The surface that this nanobody covers on KhpA, a bacterial RNA-binding protein, spans helices, a connecting loop and a neighbouring strand, mixing hydrophobic side chains with charged ones.

The target sequence is: MPELVRTIVQALADQPDAVAVTELDRGRMKVIQLKVSSEDLGRVIGRDGRVANAIRALLDAAPGHDRWKLEIVD

The starting nanobody is: QVQLQESGGGLVQAGGSLRLSCAASGRTYDIQLMGWFRQAPGKEREFVATINLDGGSTYYTDSVKGRFTISRDNAKNTVYLQMNSLKPDDTAVYYCAAADFFFSPVYRAEYYQYWGQGTQVTVSS

Predicted starting complex, target first:
């Protein structure tokens, strides 16, 4: 899942080389921490969070037992 | 679809206290960031406080630190803003806001997905 998210976000970003994806294990859930340039933050989140919600919907649809949370930072 | 309902606003004398509540209903399982903005007449809406529901980290604008406390009741998907030592400058409409993901910096209002209708807080001299 982290590599899929990275691929999607790099396709959206003006600075794809600044995109970093980190998986954090917080016991009961896994977190995808998505770091982007400040200039790309609005593009990756989208108006009213629409792009971020689409990424979350993909994570929710993923096969397996993991529960994913999304964090988007610059 | 998430609905946010604020309550607890009103008129209070300077130095007094109020407690605002925001109850979330609908598809609330995914809410990760929940907090408060305010807008005074003639001013832009400004960040007040927010809480990350995953882990409980809290964030405040500098002008309210030490006076306001954000907290939550996970059983009801409700957050509270305890406002102490109120000043006339705190007079505003207070809006609850929420998002299904964490983001930083948390003060960017445009990234919050869900908004309440607002509750008026008026602090008299």
């Amino acid at each position: 899942m982290p590599e899929l998210v990275r691929t999607i976000v790099q396709a959206l970003a003006d600075q794809p080389d600044a995109v970093a994806v980190t998986e954090l294990d917080r016991g009961r859930m896994k977190v995808i921490q998505l770091k982007v340039s400040s200039e790309d933050l609005g593009r990756v989140i989208g108006r009213d969070g629409r792009v971020a919600n689409a990424i979350r919907a993909l994570l929710d649809a993923a096969p397996g037992h993991d529960r994913w949370k999304l964090e988007i930072v610059d | 679809q998430v609905q946010l309902q604020e309550s607890g606003g009103g008129l209070v004398q300077a130095g007094g206290s109020l407690r605002l509540s925001c109850a979330a209903s609908g598809r609330t399982y995914d809410i990760q960031l929940m907090g408060w903005f305010r807008q005074a007449p003639g001013k832009e809406r400004e960040f007040v406080a927010t809480i990350n529901l995953d882990g409980g980290s809290t964030y405040y604008t500098d002008s309210v630190k030490g006076r306001f406390t954000i907290s939550r009741d996970n059983a009801k998907n409700t957050v509270y803003l305890q406002m102490n030592s109120l000043k006339p400058d705190d007079t505003a409409v207070y809006y609850c806001a929420a998002a299904d993901f964490f983001f930083s910096p948390v003060y960017r209002a445009e990234y919050y997905q869900y908004w309440g209708q607002g509750t008026q807080v008026t602090v008299s001299s």

Every structure and outcome here is a computer prediction, and none comes from an experiment. Positions are counted sequentially along each chain, without antibody numbering. Mutations are always in the binder, within its binding loops CDR1, CDR2 and CDR3. Each mutant is built from and compared with the template, the best design so far.

What does Q to Y at position 113, in CDR3, do? The mutant is far less likely to bind, by the model, and is discarded. Q113 hydrogen-bonds to the target's N53, whereas the mutant cannot be placed reliably. A bulky ring may not fit this polar spot.

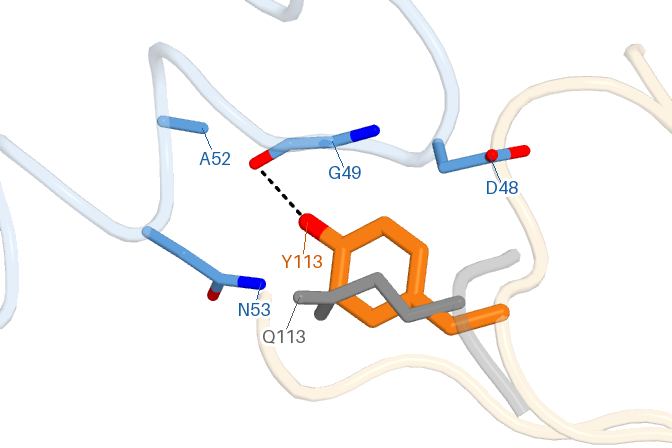
Q to Y at position 113 near target N53, with the old side chain gray, the new one orange and target residues blue. Dashes in these pictures mark polar contacts in a single prediction; a bond that most other predictions lack is treated as absent in the text.

How about F to Y at position 102, in CDR3? Predicted binding becomes far more likely, and this mutant becomes the template. Both residues form backbone hydrogen bonds with the target's L70 and I72 and lie against E71 and V73. A hydroxyl may suit this partly polar strand, but the unchanged contacts do not explain the gain.

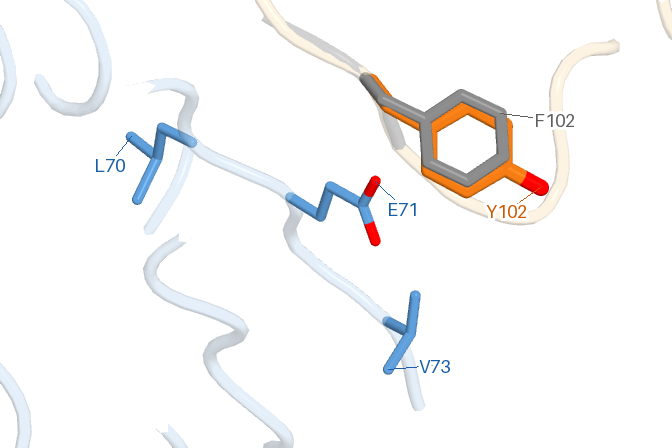
F to Y at position 102, with target L70, E71 and V73.

What follows from Y to E at position 29 in CDR1, plus Y to L at 102, F to Y at 103 and Y to R at 111 in CDR3? The model finds binding much less likely, so the template stays. The original rings meet the target's R67, its strand, and the hydrophobic patch around I45. The mutant has no dependable placement, and no single mutation can be blamed.

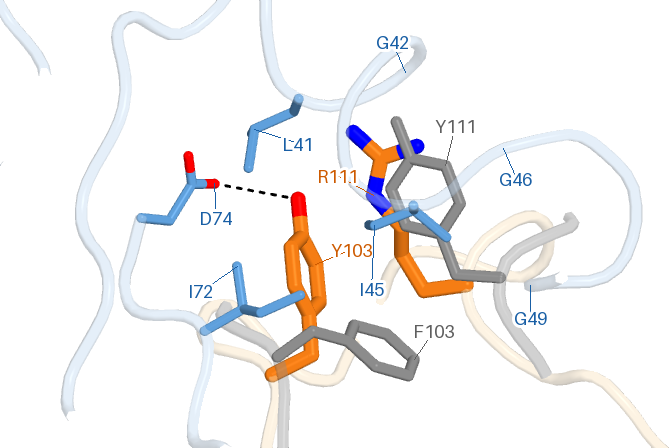
Y to R at position 111 and F to Y at 103, near target L41, G42 and I45.

And Y to L at position 29, with D to V at 100 and Y to H at both 102 and 111, in the same loops? This mutant is also set aside as far less likely to bind, by the model. Its position on the target is uncertain. Valine cannot keep D100's salt bridge to the target's R56, and histidines offer less hydrophobic surface than tyrosines, so several losses may add up.

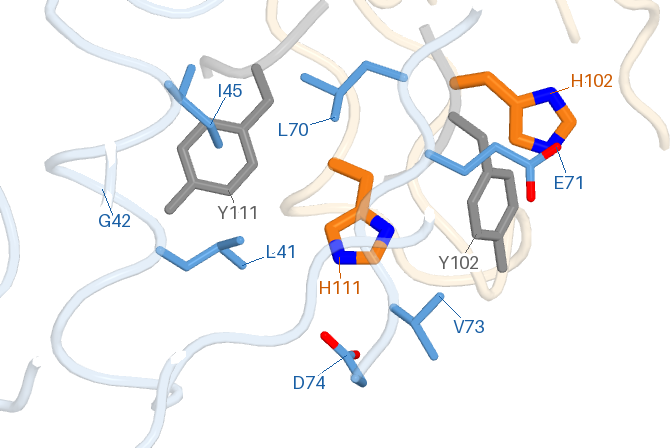
Y to H at positions 102 and 111, near target I45, L70 and E71.

What happens with F to Y at position 101, in CDR3? The predicted chance of binding falls, and F stays. It nestles among the target's I45, G49, A52, L70 and I72, of which tyrosine keeps only A52 and L70. Although the binder's Q32 gains contacts, this hydrophobic pocket seems a poor home for a hydroxyl.

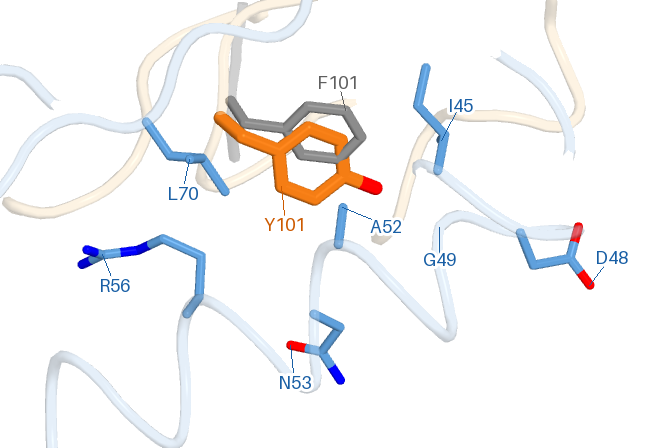
F to Y at position 101, with target I45, G49, A52 and L70.

What of Y to F at position 111, in CDR3? By the model, the mutant is more likely to bind, and it takes over as template. The ring gives up a hydrogen bond to the backbone of the target's G42, stays against G42 and I45, and adds L41. Hydrophobic contact appears to matter more here than that bond.

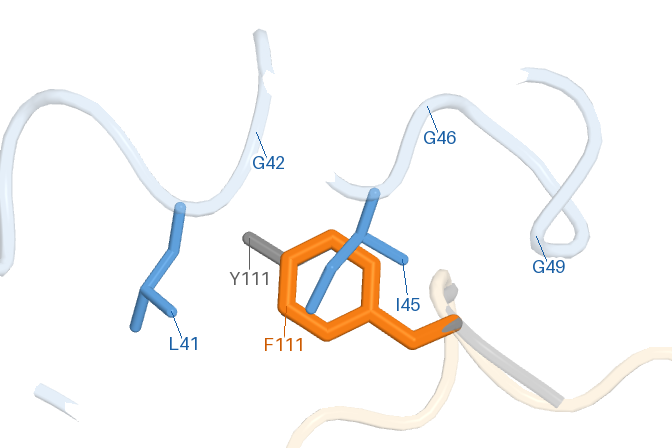
Y to F at position 111, with target L41, G42 and I45.

How does D to Y at position 54, in CDR2, fare? Binding is predicted to be less likely, so D remains. Salt bridges to the target's R26 and K69 give way to ring contacts with R26, M29 and V31, while the binder's F101 loses the target's R56. The new packing apparently does not repay those losses.

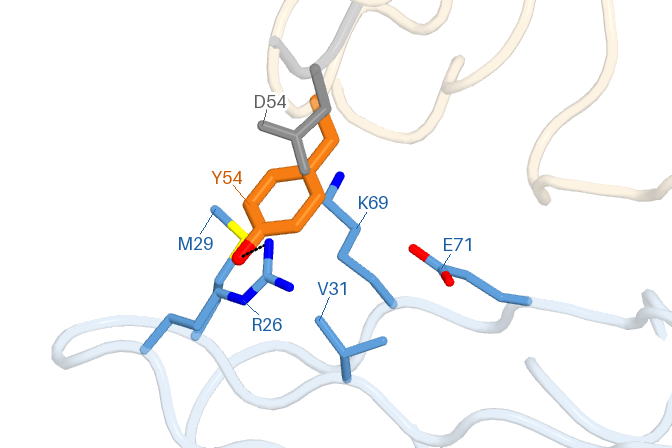
D to Y at position 54, with target R26, M29, V31 and K69.

What comes of Y to S at position 29 and Q to V at 32 in CDR1, with D to N at 100 and P to G at 105 in CDR3? The model's outlook is about the same, and the template stands. Positions 29, 32 and 105 make no lasting contact, and N100 still touches the target's R56 but without the salt bridge. The binder's S104 gains contacts with the target's L41 and D74, which may compensate.

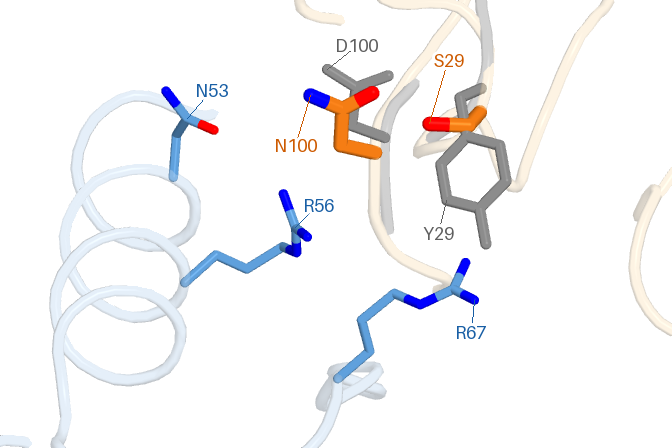
D to N at position 100 and Y to S at 29, near target R56 and R67.

And Y to S at position 29 alone? The mutant is about as likely to bind, by the model, and is not adopted. Serine drops the tyrosine's contact with the target's R67, which therefore seems to contribute little.

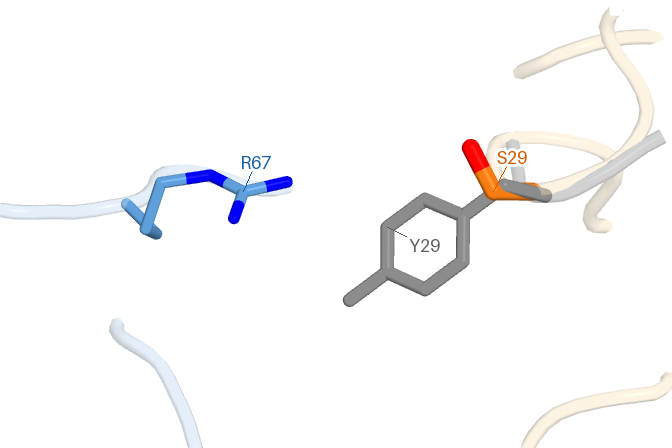
Y to S at position 29, with target R67.

What about Q to V at position 32 in CDR1, G to T at 55 in CDR2, and D to Q at 100 and F to W at 111 in CDR3? Together they raise the predicted likelihood of binding and make a new template. Q100 trades the salt bridge to the target's R56 for a hydrogen bond, and W111 covers the same L41, G42 and I45 with a larger ring. V32 and T55 only graze the target, and the binder's D54 loses its salt bridge to the target's R26. The credit cannot be divided among the mutations.

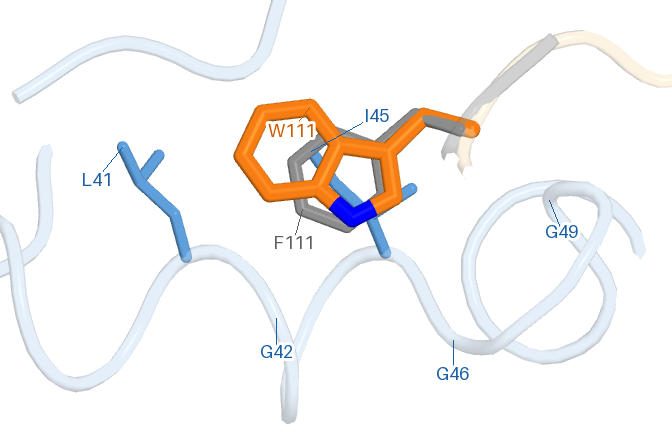
F to W at position 111, with target L41, G42 and I45.

What does D to H at position 30, in CDR1, bring? The model rates this mutant far less likely to bind, and D is kept. D30 forms a salt bridge with the target's R56, while the mutant finds no convincing placement. The negative charge is probably important beside that arginine.

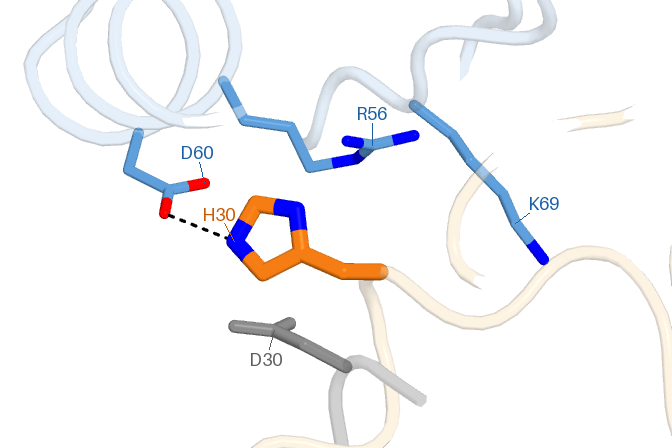
D to H at position 30, with target R56, D60 and K69.

How does CDR3 respond to F to E at position 101, F to I at 103, S to L at 104 and W to Y at 111? Predicted binding becomes much less likely, leaving the template in place. The model cannot settle on a complex. A charge in F101's hydrophobic pocket is a plausible cause, though the other mutations also alter residues that meet the target's I45 or I72.

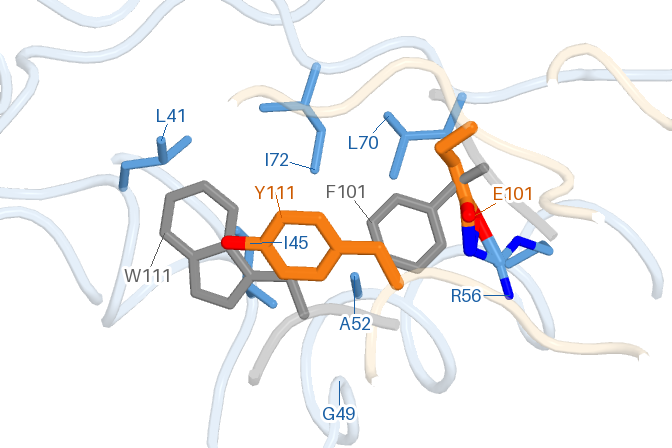
F to E at position 101 and W to Y at 111, near target I45, L70 and I72.

What about P to H at position 105, in CDR3? This mutant is more likely to bind, by the model, and becomes the template. Proline merely brushes the target's L41, whereas histidine hydrogen-bonds to its D74. The binder's S104 also gains hydrogen bonds to D74, suggesting that the pair secures the end of the strand.

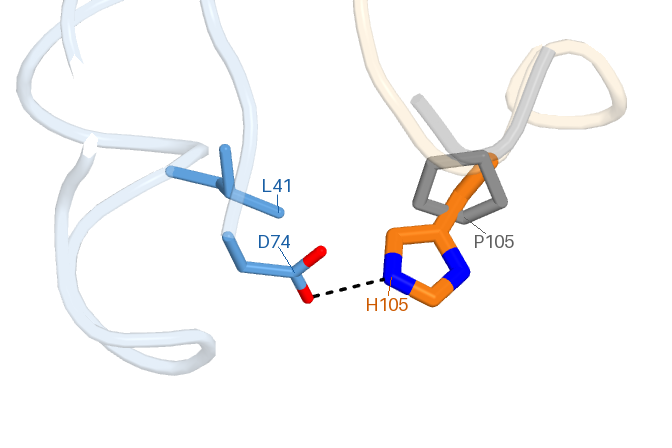
P to H at position 105, with target L41 and D74.

What is the effect of Y to K at position 29, in CDR1? The predicted chance of binding hardly moves, so Y stays. Tyrosine only skims the target's R67 and K69, and lysine skims K69, as fits a peripheral position.

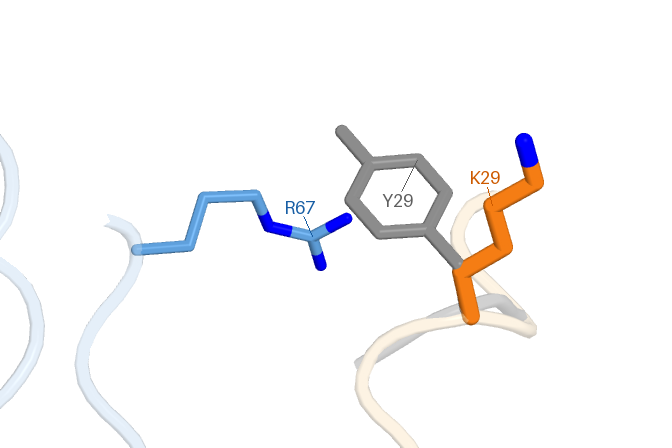
Y to K at position 29, with target R67.

And Y to P at position 112, in CDR3? By the model, binding is far less likely, and the mutation is dropped. Either residue has only slight contact with the target's D48, but contacts shift elsewhere: the binder's F101 and Y102 lose the target's R56 and V73, respectively. Proline may distort the loop that presents them.

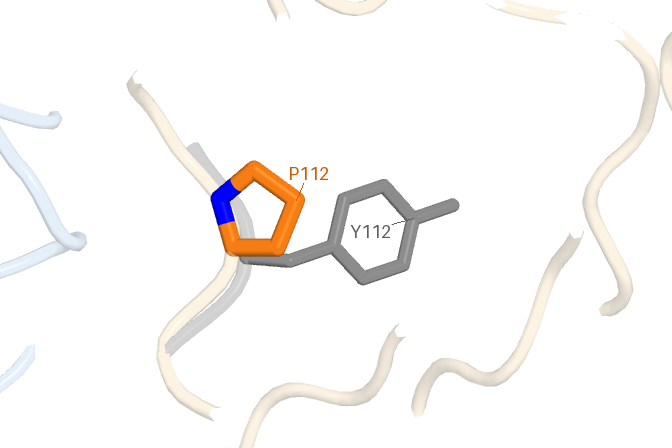
Y to P at position 112, with no target residue near enough to be drawn.

What happens with S to W at position 104, in CDR3? The modelled likelihood of binding drops sharply, and S is retained. Serine pairs its backbone with the target's I72 and hydrogen-bonds to D74. Tryptophan loses these bonds and the binder's W111 slips off the target's G42, which suggests crowding.

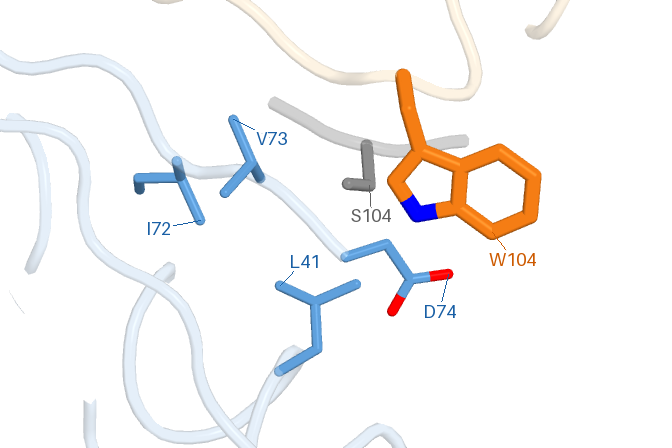
S to W at position 104, with target I72, V73 and D74.

How about S to L at the same position? It too is rejected as far less likely to bind, by the model. Leucine keeps the backbone bond to the target's I72 and touches V73, but loses the bonds to D74, and nearby contacts loosen. Both substitutions point to a need for a small, polar side chain.

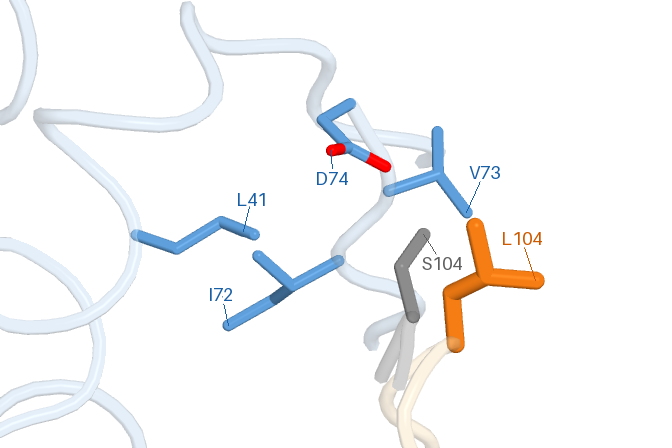
S to L at position 104, with target I72, V73 and D74.

What follows from V to E at position 32 in CDR1, with Q to F at 100, F to E at 103 and Y to L at 112 in CDR3? The model sees a much lower chance of binding, so the template holds. No reliable complex emerges. Removing Q100's side-chain hydrogen bond to the target's R56 and putting a charge beside its I45 could both contribute.

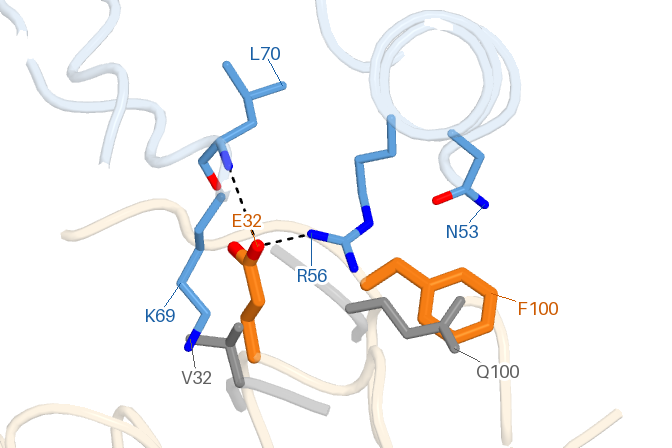
Q to F at position 100 and V to E at 32, near target R56 and K69.

And I to L at position 31 in CDR1, with S to L at 104, E to R at 110 and Y to D at 112 in CDR3? This mutant is much less likely to bind, by the model, and is not kept. Its placement is unresolved. In the template, E110 makes a backbone bond with the target's D48, while I31 and Y112 make only glancing contacts. Leucine at 104 is costly even alone, so the other mutations cannot be judged.

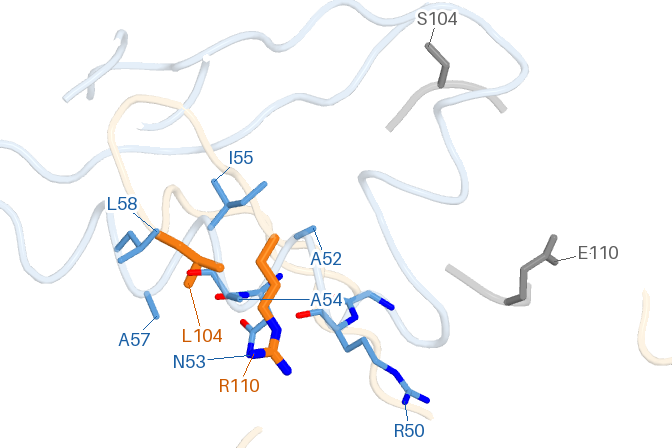
S to L at position 104 and E to R at 110, overlaid on the template's pose, with target G49, R50, A52 and N53.

The best design overall carries V32, T55, Q100, Y102, H105 and W111. By the model, it is far more likely to bind than the starting nanobody, and its interface is predicted with confidence.

Its sequence is: QVQLQESGGGLVQAGGSLRLSCAASGRTYDIVLMGWFRQAPGKEREFVATINLDTGSTYYTDSVKGRFTISRDNAKNTVYLQMNSLKPDDTAVYYCAAAQFYFSHVYRAEWYQYWGQGTQVTVSS

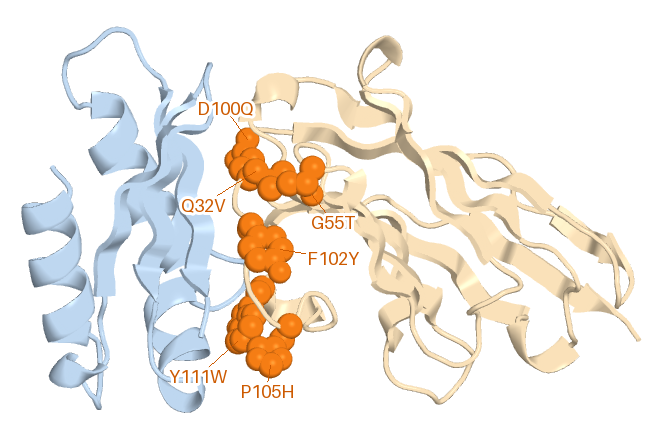
The final complex, with the target pale blue, the binder pale orange and side chains that differ from the start as orange spheres.

For this target, the predictions favor an interface carried mainly by CDR3. They favor phenylalanine at binder position 101 for the pocket around the target's I45, A52, L70 and I72, and a hydrophobic aromatic at 111 over L41, G42 and I45. F103 also meets I45, though it is never changed alone. Along the target's strand, tyrosine at 102 and a small, polar serine at 104 pair through their backbones, while S104 and H105 hydrogen-bond to D74.

Around that core, the model prefers polar partners: the binder's D30 and Q100 for the target's R56, D54 for K69, and Q113 for N53. Position 29 tolerates serine or lysine. The changes to avoid, by these predictions, are a hydroxyl at 101, bulk at 104, proline at 112, tyrosine at 54 or 113, and histidine in place of the negative charge at 30.